Edits to an antibody Fv against TusB

The target was protein TusB from Cronobacter sakazakii: MLYTLSRSPWQVDIHALLRLVRSGDDILLMQNGVVAALHDSRYVAVLLASPARVVALENDVEARGLVAQISSSIDTISYTEFVNLTVKHASQMAW

The starting Fv was: VH: EVQLVQSGAEVKKPGESLKISCKGSGYTFGFDVIGWVRQMPGKGLEWMGLIDTDISFQEYSPSFQGQVTISADKSITTAYLQWSSLKASDTAMYYCARRPADRGTPRDSWGQGTLVTVSS VL: DIVMTQTPLSSPVTLGQPASISCRSSQSLERGDGYDDLSWLQQRPGQPPRLLIYEAKNRESGVPDRFSGSGAGTDFTLKISRVEAEDVGVYYCMQTYDDDRTFGGGTKVEIK

Predicted starting complex, target first:
Amino acid sequence: MLYTLSRSPWQVDIHALLRLVRSGDDILLMQNGVVAALHDSRYVAVLLASPARVVALENDVEARGLVAQISSSIDTISYTEFVNLTVKHASQMAW
Amino acid sequence: EVQLVQSGAEVKKPGESLKISCKGSGYTFGFDVIGWVRQMPGKGLEWMGLIDTDISFQEYSPSFQGQVTISADKSITTAYLQWSSLKASDTAMYYCARRPADRGTPRDSWGQGTLVTVSS
Amino acid sequence: DIVMTQTPLSSPVTLGQPASISCRSSQSLERGDGYDDLSWLQQRPGQPPRLLIYEAKNRESGVPDRFSGSGAGTDFTLKISRVEAEDVGVYYCMQTYDDDRTFGGGTKVEIK
């Protein structure tokens, strides 16, 4: 499953997401969701405790001026890599 | 019990600066997301913006972008709303409100309000 | 911006009779987990707003059971089954889907 997080992390139930996520899933942070990847945030610790791979869309990080503030434990990905994630997974869910 | 206590009423002249406060108490967790709401005399509620105090991240309503500054000092569990140069049209009641970080935290609470009067 | 349209503007009600307030959003407020990011607030005369209903249907602690929320997606309703004198005030819907939250225009409930 590909889970997309496009809203600011305080707008969504991240703990509920972690209860659904399994090994082999991807969590993509995009739009305002990239705020969940900020260094030393309470959100990044929660996300990294999951079995899923967590990535942030590079363009959305850059558009918000957050490049220097993203946790080193979260990879940024290109739009091309995003397209590849949508092909990799049979289904996706906007969280 | 979560409480938000705002600073007292202010009477100001156009062009003056002002910083009003919203202090939280009764948390078992850290001070987290605080929003600011304007209510002009006899009017409805208007969202101004918020701050996530843990990560010091602000978002502003488009109508208020560049008009005010939202900040916080989490060491004293206080959020702030600030004007560099007040206008008569800034005369209003200002509320702070807390948004829970997730379902397991305390629900929204509202401060008592701060009346700001700006008159020439 | 998500536009919130609230009706009626005024609801004069005989004591003990029901009141119903409608709120429509310009887009769906449904989250990925199936809840709707719609709140109802009460503002009594001279007081700050108070949360009544969150997630469209859930009563906040301490809110009487005569208040109920319903609806989903774009159409929401607040009902007061039997209006009491303490229910006088202005009621607002508020979307919490976006960080740029928006309010309905308010509905004044008063005893006629």

Every structure and effect described here came from a computational prediction, and none was measured.

The first variant changed D to T at position 99 of VL, in CDR-L3 (numbering runs sequentially along each chain). It was predicted to bind far worse than its parent, the starting design. The aspartate had hydrogen-bonded to target S8, W10 and Q11 while resting against W10, and with threonine the complex could not be placed reliably. A lone hydroxyl probably could not replace a carboxylate that served several partners, and the edit was dropped.

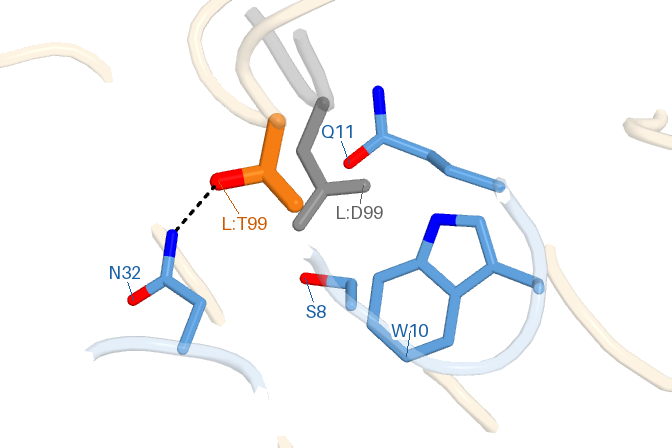
VL D to T at position 99, with the old side chain gray, the new one orange, and target S8, W10, Q11 and N32 blue. In every panel, a dashed line is a polar contact in that particular model; only those that persist from model to model count as bonds in the text.

Two edits in VH CDR-H2 came next, D to I at position 52 and E to T at position 59. This variant scored far below the parent. VH D52 had lain against target W10, formed a salt bridge with R42 and hydrogen-bonded to Y43, while VH E59 had hydrogen-bonded to target N32. No dependable pose emerged. Isoleucine can make neither side-chain bond of the aspartate, which may explain the loss, although the two edits could not be judged separately.

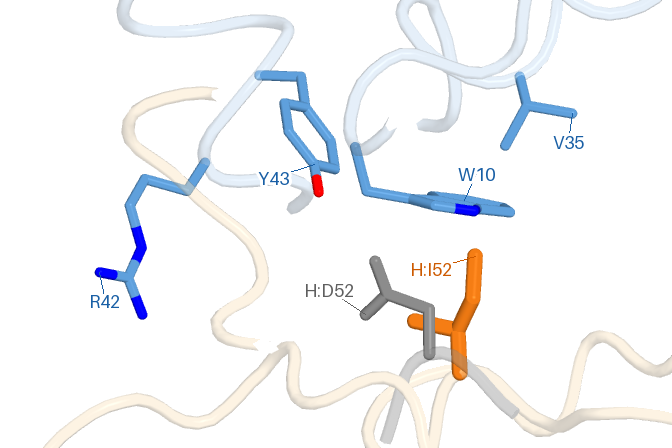
VH D to I at position 52, with target W10, V35, R42 and Y43.

In the same loop, D to W at position 54 of VH was predicted to be very harmful. The aspartate had leaned on target R42 and paired with its charge, whereas the tryptophan variant had no convincing binding mode. The lost charge, the bulk of the indole or both could have been responsible.

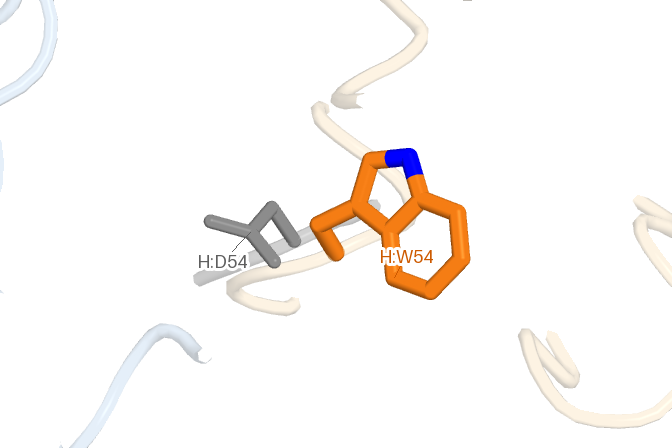
VH D to W at position 54, with the parent overlaid on the new pose and no target residue near enough to draw.

A variant in VL CDR-L1 combined R to E at position 31 with D to V at position 33. It was expected to be a weaker binder. VL R31 and D33 had each sat near a like charge, target R7 and D13 respectively. The new glutamate formed a salt bridge with R7, and the valine kept the aspartate's contact with target W95. Elsewhere, VH A101 and R103 gained contacts with target R42 and Q11, while VL D98 lost its backbone hydrogen bond to Q11. Relieving two repulsions looked favorable, so the contacts did not readily explain the result.

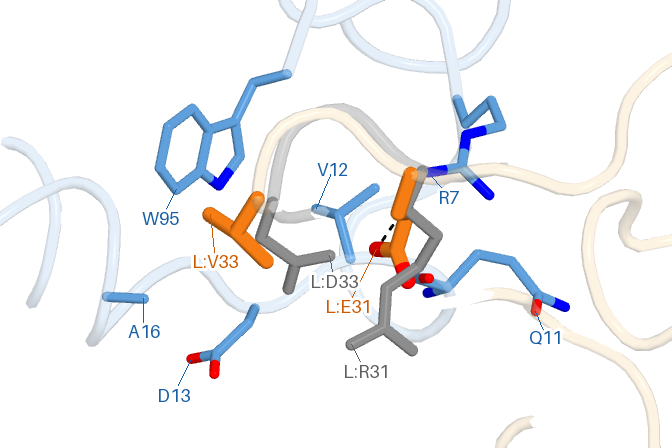
VL R to E at position 31 and D to V at position 33, with target residues including R7, D13 and W95.

Changing D to W at position 37 of VL, also in CDR-L1, was predicted to be strongly deleterious. It removed a salt bridge to R7, in a target loop, and left the pose uncertain. That arginine seemed to prefer a compact acidic partner here to a large neutral ring.

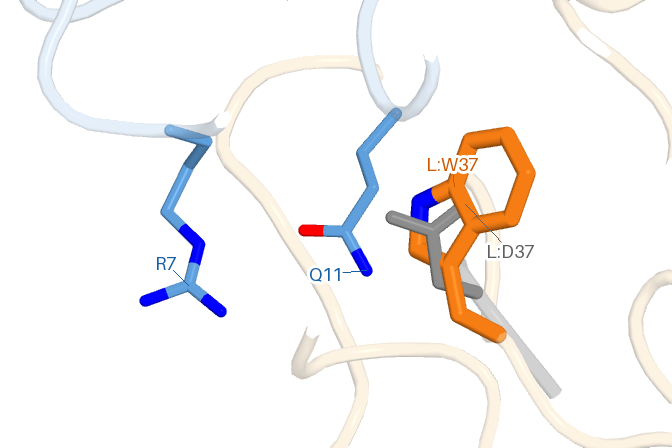
VL D to W at position 37, with target R7 and Q11.

The next variant carried G to F at position 32 in VL CDR-L1 and D to F at position 98 in VL CDR-L3. It scored about level with the parent and was not kept. The glycine had only grazed target M93, A94 and W95, and VL D98 had made a backbone hydrogen bond to target Q11. The Fv now sat differently, with VL F32 against target H15, L18, R19 and V46, and VL F98 against target V12 and D13. The new packing thus belonged to another pose and could not be read as an addition to the old interface.

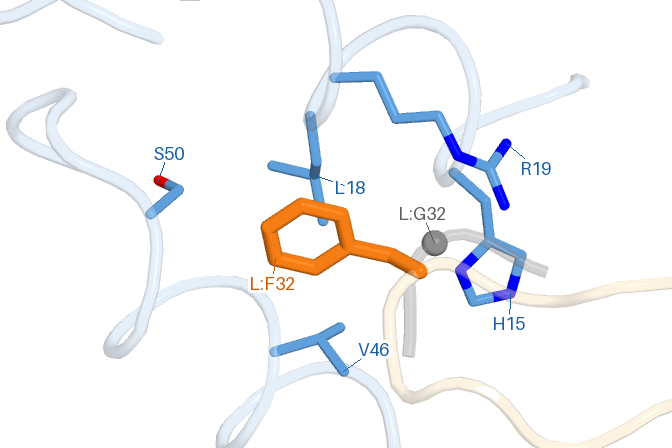
VL G to F at position 32, with the parent overlaid on the new pose beside target H15, L18, R19 and V46.

With D to L at position 33 and Y to R at position 97, both in VL, the Fv was predicted to bind much worse. VL D33 had touched target W95, and VL Y97 in CDR-L3 had lain along target R7 and made a backbone hydrogen bond to it. No trustworthy pose remained. Repulsion between the new arginine and R7 was a plausible cause, but the leucine could also have contributed.

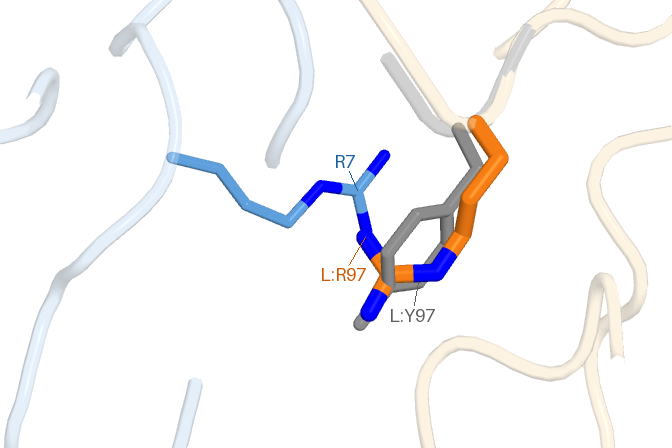
VL Y to R at position 97, with target R7.

Pairing E to H at position 59 of VH with Y to Q at position 97 of VL was predicted to be neutral, and the parent stayed. The histidine lost the hydrogen bond to target N32, and the glutamine kept the backbone bond to target R7 without the tyrosine's packing. VH I55 also came off target L38. A new salt bridge from VH D32 to target R42 and contacts from VH R99 to target Q11 may have compensated. Neither replaced side chain appeared indispensable.

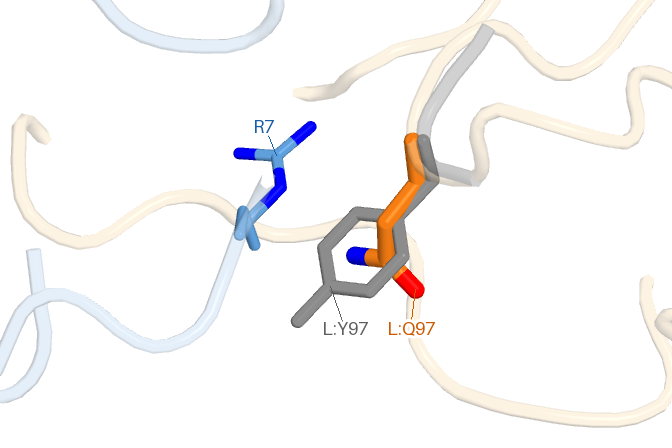
VL Y to Q at position 97, with target R7.

In VH CDR-H3, A to E at position 101 was predicted to make little difference and was not retained. The alanine had brushed target R42, but the glutamate found no stable partner. Instead, VH D102 paired with R42, and VH R103 reached target D13 and H15. These gains were perhaps cancelled by lost contacts with target Y43, L38 and Q11.

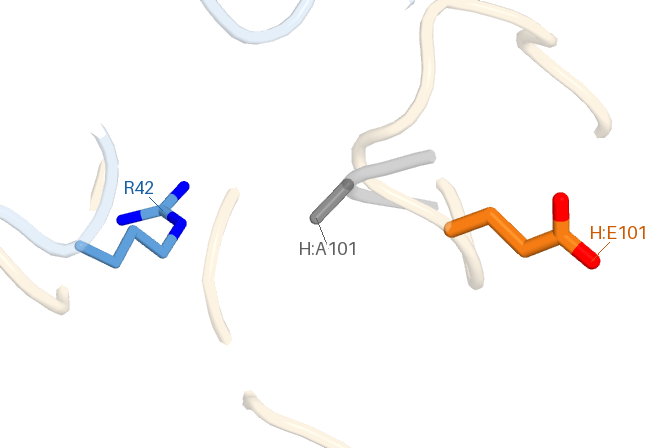
VH A to E at position 101, with target R42.

The variant with G to A at position 32 of VL was predicted to bind better and became the parent. Where glycine had skimmed the end of the target chain, alanine packed against W95, and VH R99 gained a hydrogen bond to target Q11. The methyl group probably filled a small space beside the indole, and it may also have steadied CDR-L1.

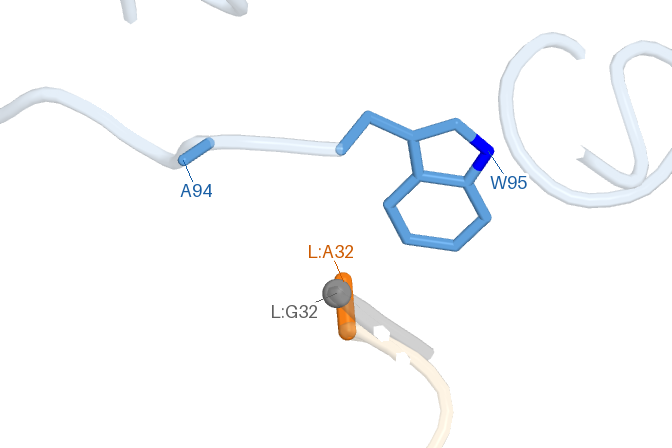
VL G to A at position 32, with target A94 and W95.

On this parent, VH received V to L at position 33 in CDR-H1 and G to M at position 104 in CDR-H3. The result was expected to be a far weaker binder. The valine had rested on target W10, and the glycine had shared a main-chain hydrogen bond with target V12. The variant could not be positioned with confidence. Either larger side chain might have crowded a place where the two proteins approached closely.

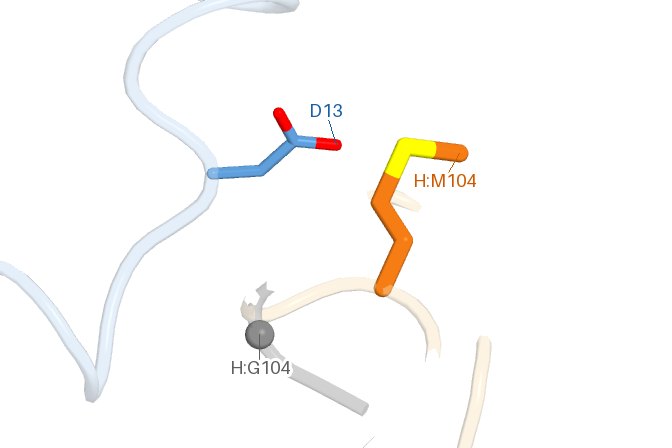
VH G to M at position 104, with the parent overlaid on the new pose beside target D13.

Another VH pair, F to D at position 31 in CDR-H1 and Q to K at position 58 in CDR-H2, scored above the parent, and both edits were carried forward. The phenylalanine's packing against target R42 gave way to a salt bridge, while position 58 made no lasting contact before or after. New hydrogen bonds linked VH A101 to target Y43, VL T96 to target Q11 and VL D99 to target N32, although VH D54 lost one to the R42 backbone. The salt bridge was the more obvious explanation, but neither edit was tested alone.

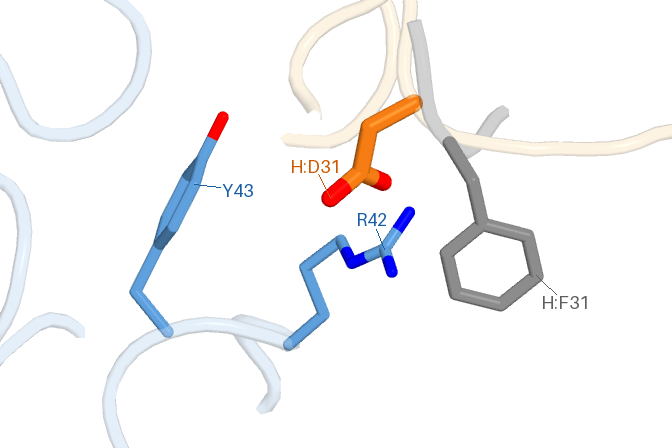
VH F to D at position 31, with target R42 and Y43.

In VL CDR-L3, T to L at position 96 together with D to T at position 99 was predicted to be severely harmful. VL T96 had made a backbone hydrogen bond to target Q11, and VL D99 had by now bonded to target S8, W10, Q11 and N32. The variant gave no reliable pose. Since the edit at 99 had done similar damage alone, it probably sufficed here, leaving the leucine's effect unknown.

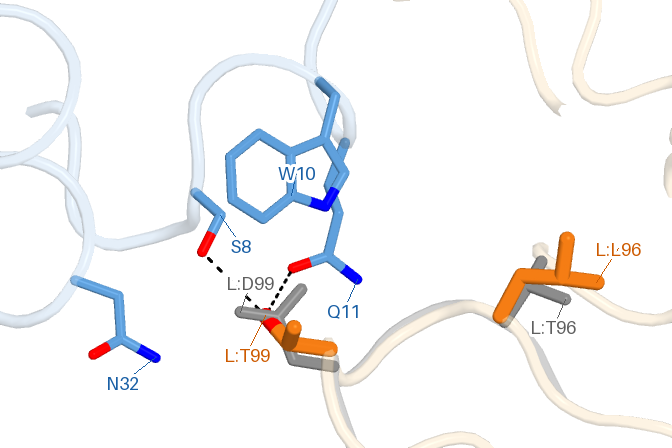
VL T to L at position 96 and D to T at position 99, with target S8, W10, Q11 and N32.

Combining V to L at position 33 of VH with Y to W at position 97 of VL gave a variant that scored below the parent. The leucine still touched target W10, and the tryptophan preserved the tyrosine's contacts with target R7. VH G104 gained a main-chain bond to W10, but VH L50 lost its packing there, and both VH E59 and VL D99 let go of target N32. The longer leucine may have disturbed the fit around W10.

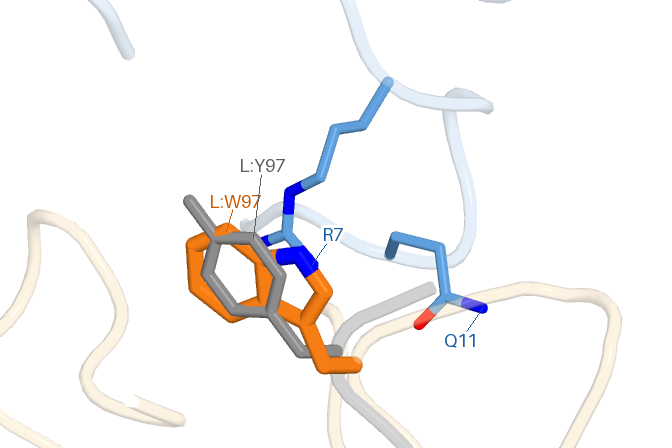
VL Y to W at position 97, with target R7 and Q11.

The edit Y to W at position 97 of VL was then paired with D to Q at position 54 of VH. This combination was predicted to be beneficial and became the parent. VH D54 had come to make only glancing contact with target D40, S41 and R42. The longer glutamine packed against S41 and R42 and hydrogen-bonded to both the backbone and side chain of R42, while VL W97 again kept the contacts with target R7. The opposite outcomes of the two W97 variants suggested that VH Q54 suited the target better than VH L33, though the tryptophan's own effect remained unresolved. Position 54 apparently needed no charge in this setting.

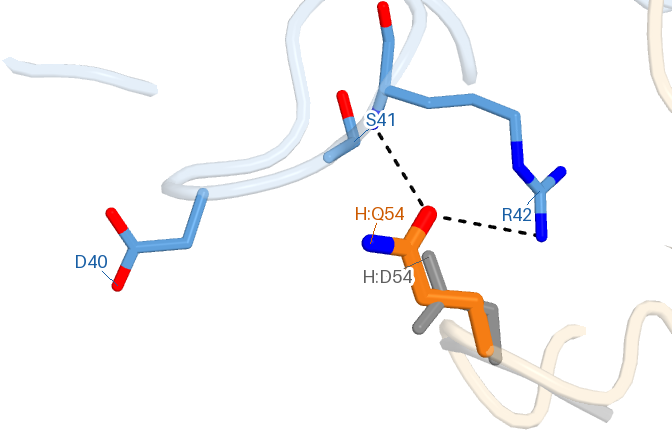
VH D to Q at position 54, with target D40, S41 and R42.

Changing R to K at position 99 of VH, in CDR-H3, was predicted to be harmless but no improvement, so the arginine stayed. Lysine kept the hydrogen bond to the backbone of target W10 but no longer packed against that residue. VH D52 gained packing with target Y43, while hydrogen bonds from VH E59 to target N32 and from VH A101 to Y43 disappeared. Either long, basic side chain seemed able to serve as the donor.

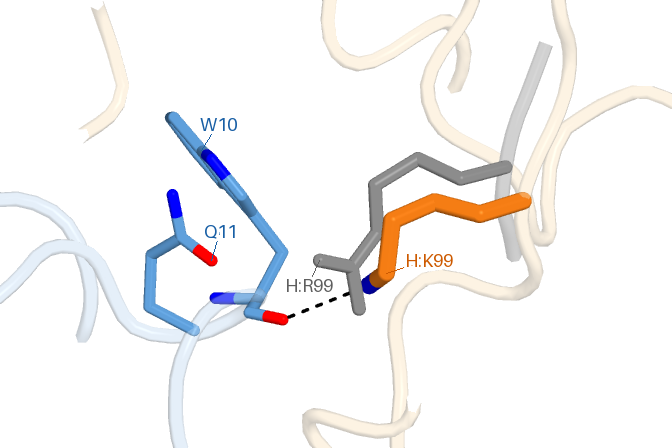
VH R to K at position 99, with target W10 and Q11.

The best design carried D31, Q54 and K58 in VH and A32 and W97 in VL. It was predicted to bind far better than the starting Fv, with moderate confidence in the modelled interface. Its sequence was: VH: EVQLVQSGAEVKKPGESLKISCKGSGYTFGDDVIGWVRQMPGKGLEWMGLIDTQISFKEYSPSFQGQVTISADKSITTAYLQWSSLKASDTAMYYCARRPADRGTPRDSWGQGTLVTVSS VL: DIVMTQTPLSSPVTLGQPASISCRSSQSLERADGYDDLSWLQQRPGQPPRLLIYEAKNRESGVPDRFSGSGAGTDFTLKISRVEAEDVGVYYCMQTWDDDRTFGGGTKVEIK

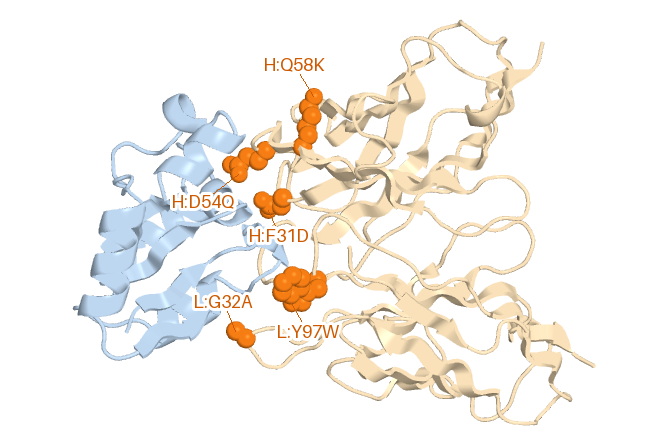
The whole final complex, with the target pale blue, the Fv pale orange and the side chains that differ from the start as orange spheres.

Overall, the predictions favored a binder that enclosed target W10 and offered acidic partners to target R7 and R42. Around the helical W10, that meant hydrophobic VH V33, L50 and F57, a basic hydrogen-bond donor at VH 99, and aspartate at VL 99 to bond with target S8, W10, Q11 and N32. Around target R42 and Y43, they favored aspartates at VH 31 and 52 with a polar side chain at VH 54, glutamine in the best design. Target R7 was best served by aspartate at VL 37 and a backbone bond from VL 97, where tyrosine, tryptophan and glutamine were all accommodated. Beside target W95, a small alanine at VL 32 was preferred to glycine.

The predictions argued most directly against threonine at VL 99 and tryptophan at VH 54 or VL 37. From paired edits only, they also cautioned against isoleucine at VH 52, larger residues at VH 33 and 104, arginine at VL 97 and aliphatic residues at VL 33.